Researcher: This site on an anti-sigma factor antagonist from Bacteroidota mixes oily side chains with charged and polar ones. How does a binder bury the first kind without stranding the others away from water?

The target is: MINIENIDKVDIITFSIDKINALITDDIRSEISKLFENANRKVVIDLKGVQYIDSSGFGCFLSIMKAARNNYGTLKFTSPEPSVMEVFKTLHLNTVFEIYDDRDECVRSMM

The starting 72-residue minibinder is: PSKEERDKAMEARLEALIDVLLAIMQGKPFDEIRKNMPEELKKEIGGVPDEELAKKAKELLDELREELKREQ

Folding the sequences together gives this model.
């Protein structure tokens, strides 16, 4: 469902599913928020391959962002598919969530 | 209310507003959209006509986004 890989002291989250919805958001929130139980964690959510995010998915990402902020962590998003990026922009959520097109650029911004 | 309770309320409100807007964008019937709203949102915007519902939901989402930015 999700994979976590540490590269250059950054945890990179990738998805093996193409839809983020209520069926999986409790699991995603739990797994990713645990990373922020330690202070100063750097996490990138790599959205490559995710074609759809519903309201539960955006709520999940907000919850994780607040977990990060509560413990001096950093959460960024990268590589959204065009359909997903359009939703972020239409809802103006790209002003709340920090989003990069290029994964290497995103990871470098955390160093 | 506690910070945890307030954070959960903000998350739930975000989800409810996004639900409404995504459903409108998908062309779902307004009766279905209104039926699926949480009760507190129904009370807040139940009097808004169908043709104004998207505008009202966007206004509320804008207010929530500004609140989220101020907390950063």
């Amino acid at each position: 469902m999700i994979n976590i890989e540490n590269i250059d002291k950054v945890d990179i989250i990738t998805f093996s599913i193409d839809k983020i919805n209520a069926l999986i958001t409790d699991d995603i929130r739990s797994e990713i928020s645990k990373l922020f139980e330690n202070a100063n964690r750097k996490v990138v959510i790599d959205l490559k391959g995710v074609q759809y995010i519903d309201s539960s998915g955006f709520g999940c990402f907000l919850s994780i962002m607040k977990a990060a902020r509560n413990n001096y962590g950093t959460l960024k998003f990268t590589s959204p598919e065009p359909s997903v990026m359009e939703v972020f922009k239409t809802l103006h959520l790209n002003t709340v969530f920090e989003i990069y097109d290029d994964r290497d650029e995103c990871v470098r911004s955390m160093m | 209310p506690s910070k945890e309770e307030r954070d959960k309320a903000m998350e739930a409100r975000l989800e409810a507003l996004i639900d409404v807007l995504l459903a409108i964008m998908q062309g779902k019937p307004f009766d279905e959209i209104r039926k699926n709203m949480p009760e507190e949102l129904k009370k807040e915007i139940g009097g808004v006509p169908d043709e104004e519902l998207a505008k009202k939901a966007k206004e509320l989402l804008d207010e929530l986004r500004e609140e989220l930015k101020r907390e950063q």

Modeller: It lays helices 1 and 4 across the target's Phe58, Leu62 and Leu91, with polar contacts around them. Every structure and binding verdict here comes from computation, not experiment. Each mutant is compared with the incumbent, the best design so far.

Researcher: What does Leu68Ile do, in the binder's helix 4?

Modeller: The mutant is more likely to bind, by the model, and becomes the incumbent. Both side chains rest against target Leu62, so isoleucine's shape may simply fit better. Binder Glu11 also gains a hydrogen bond to target Ser63.

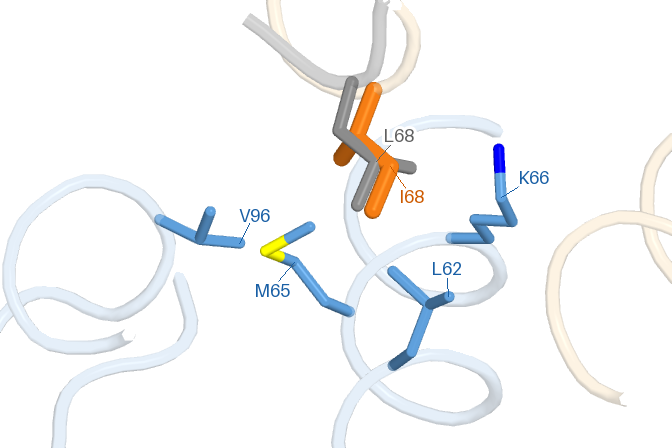
Leu68Ile, with the old side chain gray, the new one orange, and target Leu62, Met65, Lys66 and Val96 blue. Only one of the repeated predictions is pictured each time, with dashes for its possible hydrogen bonds; the text follows the consensus of the predictions, so the two can differ.

Researcher: And Glu71Asp, further along that helix?

Modeller: The predicted chance of binding is about the same, so the incumbent stays. The shorter acid still forms the salt bridge to target Lys66.

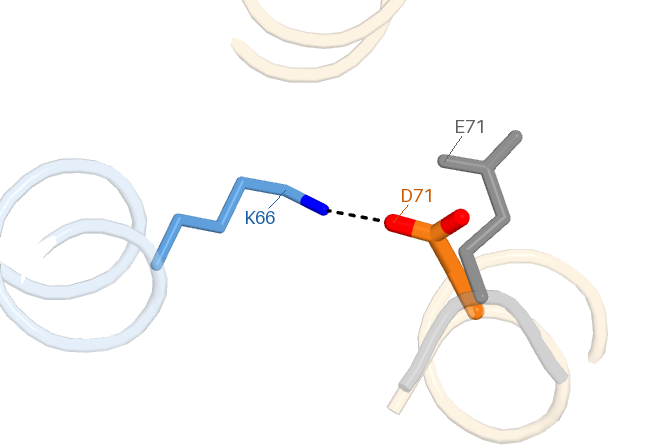
Glu71Asp beside target Lys66.

Researcher: What about Gln26Trp, in helix 1?

Modeller: By the model, it is less likely to bind. Glutamine hydrogen-bonds to target Tyr52, whereas tryptophan finds no lasting partner on the target, so the ring apparently offers nothing in exchange.

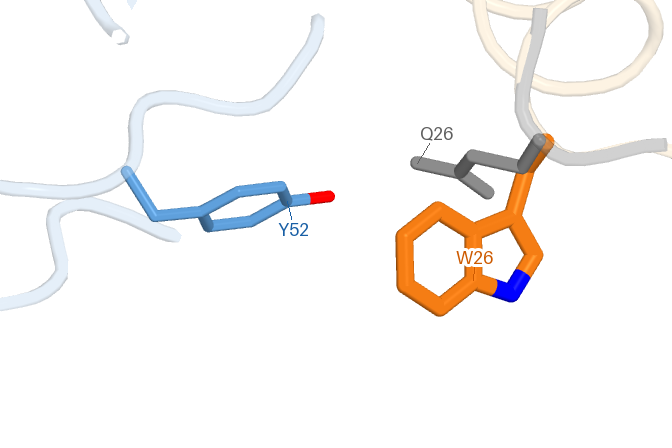
Gln26Trp beside target Tyr52.

Researcher: How does Leu61Val fare in helix 4?

Modeller: The model makes it far less likely to bind. Leucine sits against target Leu91, while valine only grazes Leu91, His92 and Leu93, probably leaving a gap. Binder Asp62 gains a hydrogen bond to target His92, but binder Arg65 loses its packing on His92 and Leu93, and binder Glu11 its bond to target Ser63.

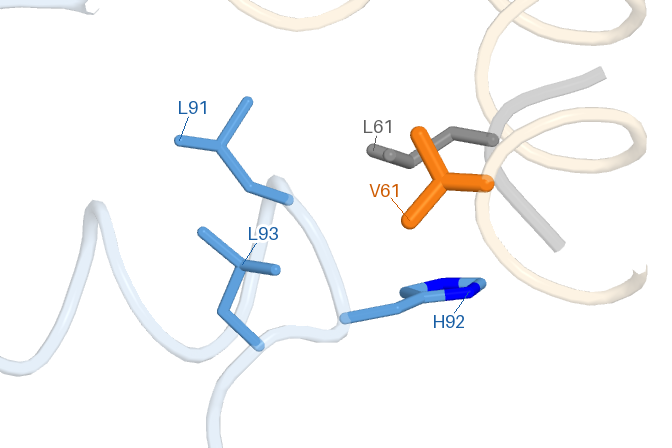
Leu61Val with target Leu91, His92 and Leu93.

Researcher: And Glu15Val, in helix 1?

Modeller: Binding is more likely, by the model, and the swap is carried forward. Glutamate lies against target Ser55, Ser56 and Gly59, valine against Ser55 alone, and binder Glu11 loses its bond to target Ser63. The benefit may come from no longer partly burying a charge that has no salt bridge.

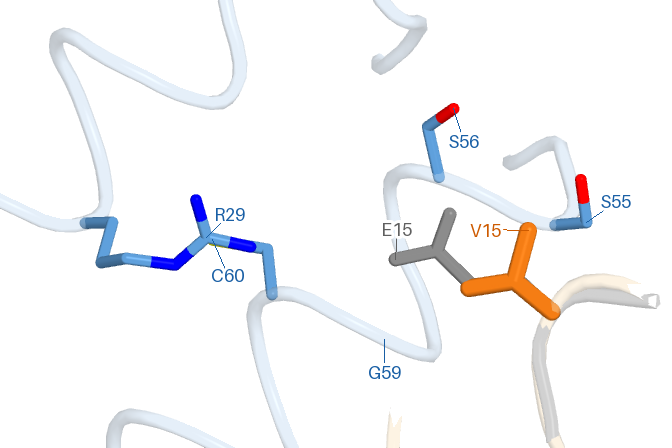
Glu15Val with target Arg29, Ser55, Ser56 and Gly59.

Researcher: What happens with Gln26Ile?

Modeller: This mutant is predicted to be less likely to bind. Like tryptophan, isoleucine gives up the hydrogen bond to target Tyr52 and makes no stable contact instead, which suggests that the polar amide matters.

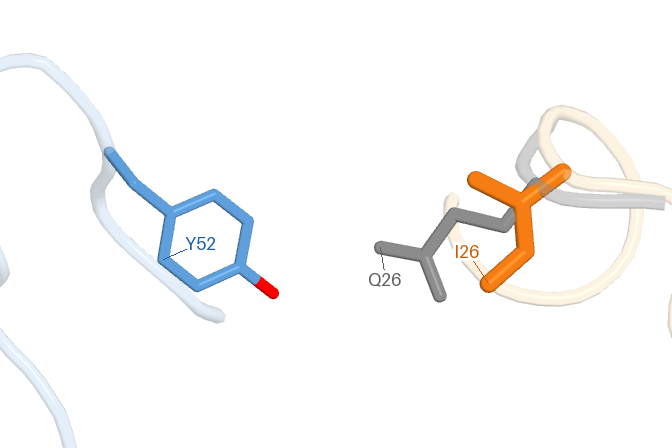
Gln26Ile beside target Tyr52.

Researcher: What about Glu11Phe, in helix 1?

Modeller: It is far less likely to bind, by the model. In the incumbent, Glu11 forms a salt bridge with target Arg29 and lies over Gly59. Phenylalanine instead meets target Leu62, Ser63 and Lys66, while binder Ile68 loses contact with Leu62. The new packing seems a poor trade for both losses.

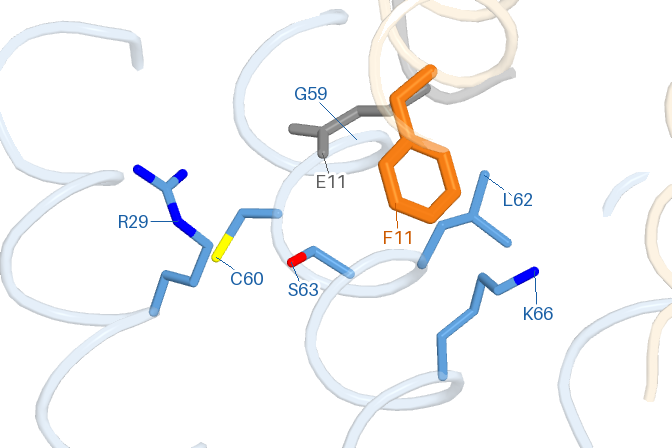
Glu11Phe with target Arg29, Gly59, Leu62, Ser63 and Lys66.

Researcher: And reversing the charge, with Glu11Arg?

Modeller: The model rates that less likely to bind. Arginine hydrogen-bonds to target Ser63 and the Gly59 backbone, and binder Arg65 gains a bond to the backbone of target Leu91. But a positive charge now sits near target Arg29, and repulsion in place of attraction probably outweighs those bonds.

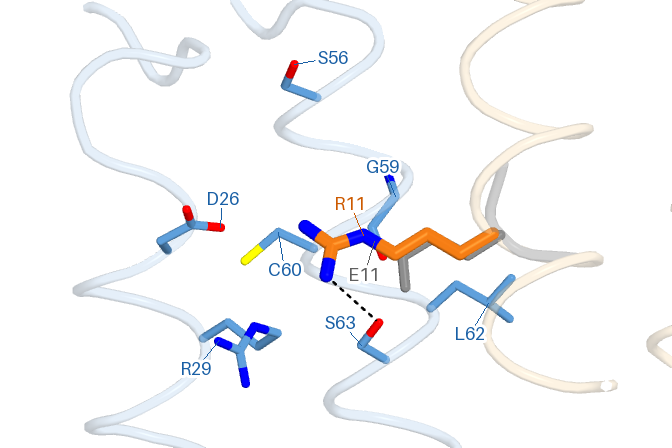
Glu11Arg with target Arg29, Gly59 and Ser63.

Researcher: What does Glu11Ser do?

Modeller: Binding becomes far less likely in the model. Serine has no bridge to target Arg29 and hardly reaches Gly59, Leu62 or Ser63, while binder Asp19 stops packing against target Ser55. Aromatic, basic and small replacements all suffer, pointing to the lost charge pair.

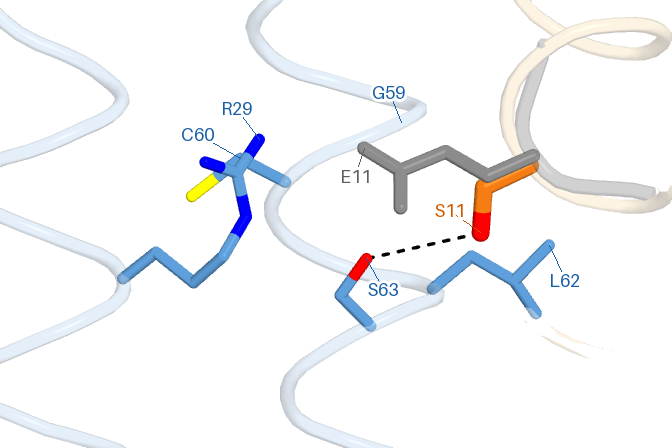
Glu11Ser with target Arg29, Gly59, Leu62 and Ser63.

Researcher: How does Glu71Asp fare now that the binder carries Val15?

Modeller: It is about as likely to bind as the incumbent, by the model, and is not kept. Either acid again pairs with target Lys66.

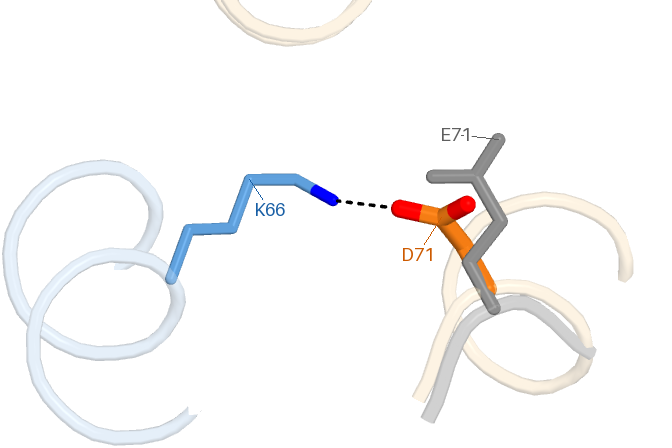
Glu71Asp with target Lys66.

Researcher: And Arg65Ser, in helix 4?

Modeller: The model finds it more likely to bind, making it the incumbent. Arginine lies against target His92 and Val96 and hydrogen-bonds to Thr95, whereas serine merely brushes Leu93 and Val96. However, binder Lys58 now settles against target Leu91 and His92 and hydrogen-bonds to the histidine. Removing a bulky side chain may let this part of the helix seat better.

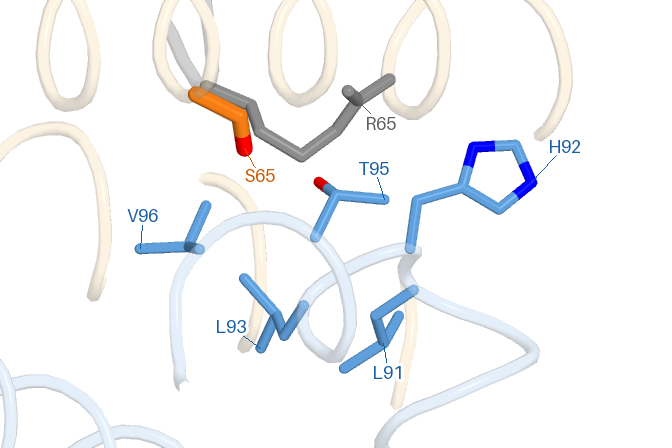
Arg65Ser with target Leu91, His92, Leu93, Thr95 and Val96.

Researcher: What about Ile18Asn, in helix 1?

Modeller: That mutant is far less likely to bind, by the model, and it docks differently. Isoleucine covers target Ser55, Phe58 and Leu91, while asparagine hydrogen-bonds to the Leu91 backbone and touches Leu93. A polar amide probably suits this largely oily patch poorly.

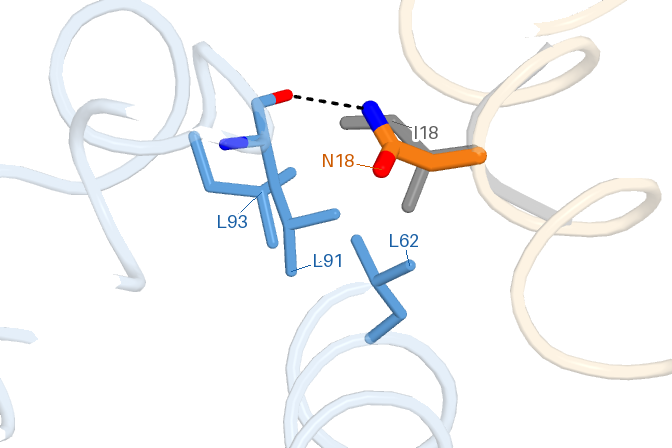
Ile18Asn, with the old binder overlaid on the new pose, near target Leu62, Leu91 and Leu93.

Researcher: And Ile18Val?

Modeller: The modelled likelihood of binding is essentially unchanged, so isoleucine stays. Valine keeps target Ser55 and Leu91 but loses Phe58, which binder Leu14 picks up, perhaps compensating. Binder Lys58 loses its packing on Leu91 and its bond to target His92, at no clear net cost.

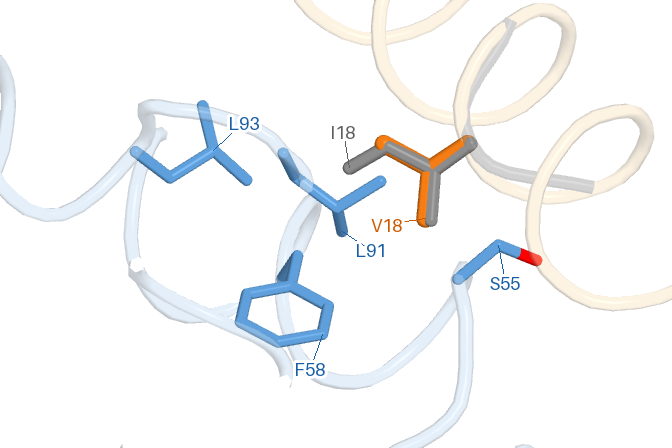
Ile18Val with target Ser55, Phe58, Leu91 and Leu93.

Researcher: What does Ile68Lys do in helix 4?

Modeller: By the model, binding is far less likely. Isoleucine rests on target Leu62, and a charge would plausibly be costly there. The mutant cannot be placed reliably on the target, though, so there are no new contacts to confirm that.

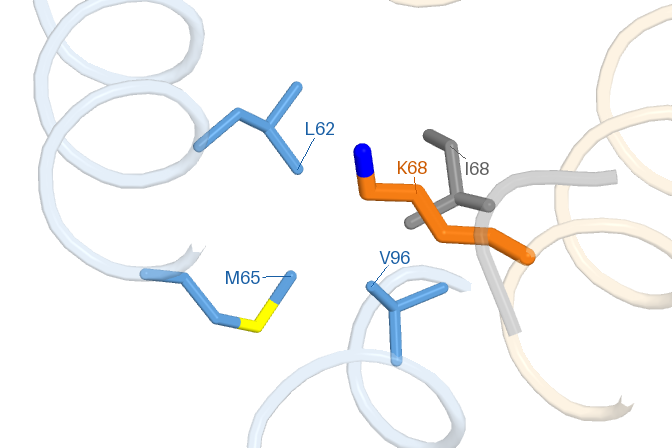
Ile68Lys with target Leu62, Met65 and Val96.

Researcher: How about Ile18Tyr?

Modeller: It comes out far less likely to bind in the model. Tyrosine keeps isoleucine's partners, adds target Asp54 and Val87, and hydrogen-bonds to the Ile53 backbone. Binder Leu14, Asp62 and Ile68 gain contacts too. Yet binder Leu22 leaves target Asp54, and binder Met25 and Lys58 lose their holds on target Thr90. The large ring may wedge its neighbours away.

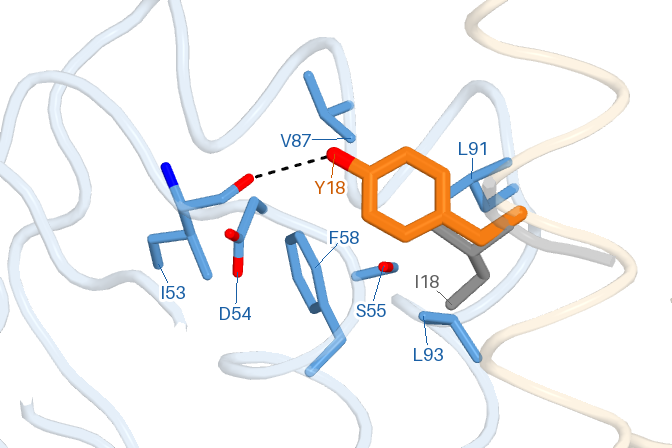
Ile18Tyr with target Ile53, Asp54, Ser55, Phe58, Val87 and Leu91.

Researcher: And Asp62Lys, in helix 4?

Modeller: The swap leaves the design less likely to bind, by the model. Aspartate hydrogen-bonds to target His92, while lysine only leans on it. Binder Ser65 and Ile68 gain contacts, but binder Met25 and Lys58 let go of target Thr90, and Lys58 of target Leu91. A positive charge one turn from Lys58 may unsettle it.

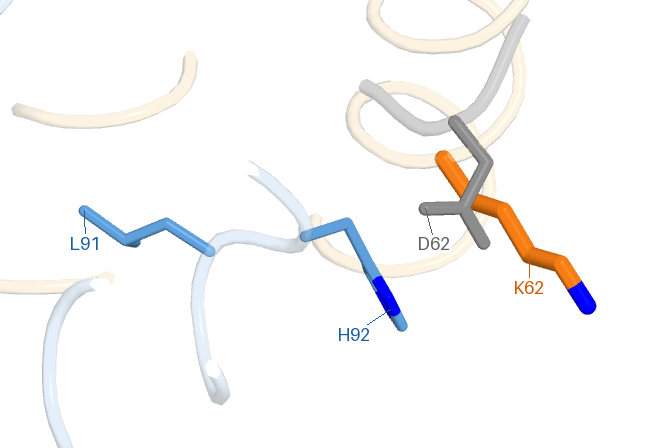
Asp62Lys with target Leu91 and His92.

Researcher: What happens with Leu61Trp?

Modeller: The model judges it far less likely to bind. Leucine fits against target Leu91, but the tryptophan mutant has no dependable bound arrangement. Crowding is a reasonable guess, without contacts to support it.

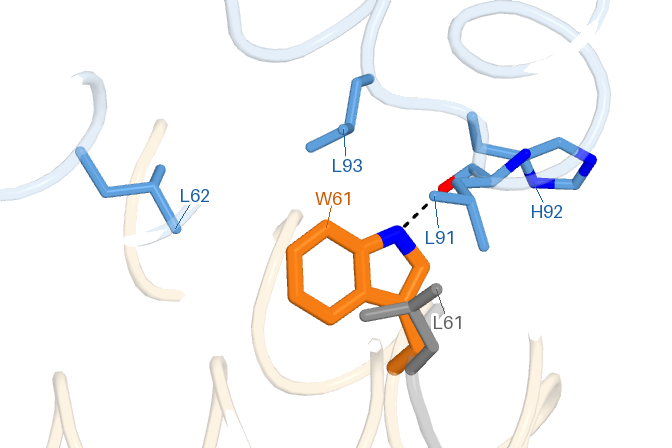
Leu61Trp with target Leu62, Leu91, His92 and Leu93.

Researcher: And Glu71Gln?

Modeller: Binding is predicted to be about equally likely, and the incumbent stands. The salt bridge to target Lys66 becomes a hydrogen bond, and binder Lys58 loses its bond to target His92. A neutral polar partner seems sufficient here.

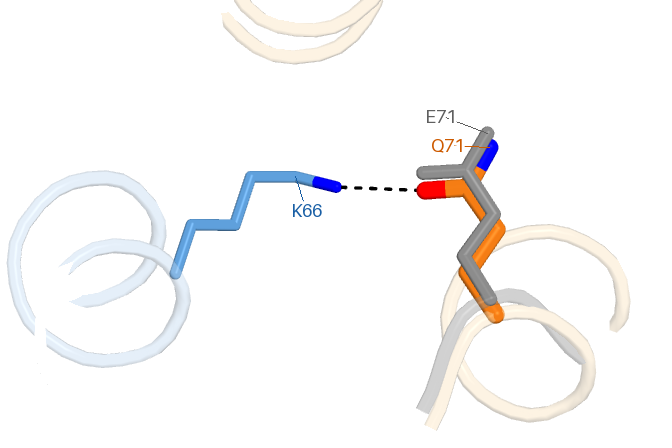
Glu71Gln beside target Lys66.

Researcher: Which design is best overall?

Modeller: The one carrying Leu68Ile, Glu15Val and Arg65Ser, which the model finds far more likely to bind than the start.

Its sequence is: PSKEERDKAMEARLVALIDVLLAIMQGKPFDEIRKNMPEELKKEIGGVPDEELAKKAKELLDELSEEIKREQ

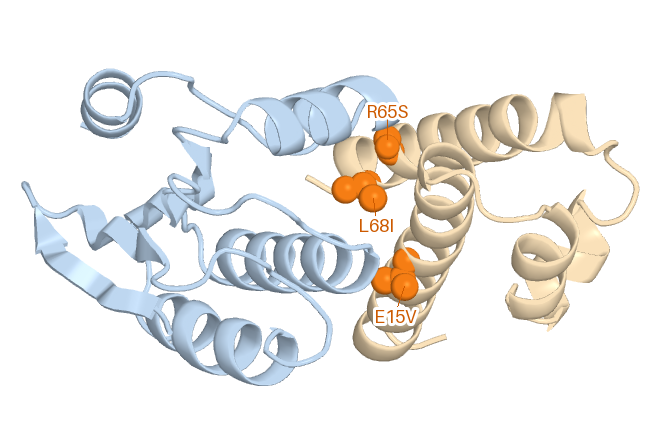
The whole final complex, with the target pale blue, the binder pale orange and the side chains that differ from the start as orange spheres.

Researcher: So what does this target want from a binder?

Modeller: The predictions favor well-sized aliphatic side chains on its oily patch: isoleucine or valine at binder position 18 and leucine at 61 against target Leu91, and isoleucine at 68 against target Leu62. They disfavor large rings at 18 or 61, the shorter valine at 61, an amide at 18 and lysine at 68.

Around that patch, they favor binder Glu11 facing target Arg29, binder Asp62 bonding to target His92, and glutamine over hydrophobic residues at binder position 26, near target Tyr52. Binder position 71 accepts either acid or glutamine opposite target Lys66. At binder positions 15 and 65, they prefer valine and serine, respectively, to the long charged originals. Above all, they caution against adding contacts at the expense of a matched charge or a neighbour's fit.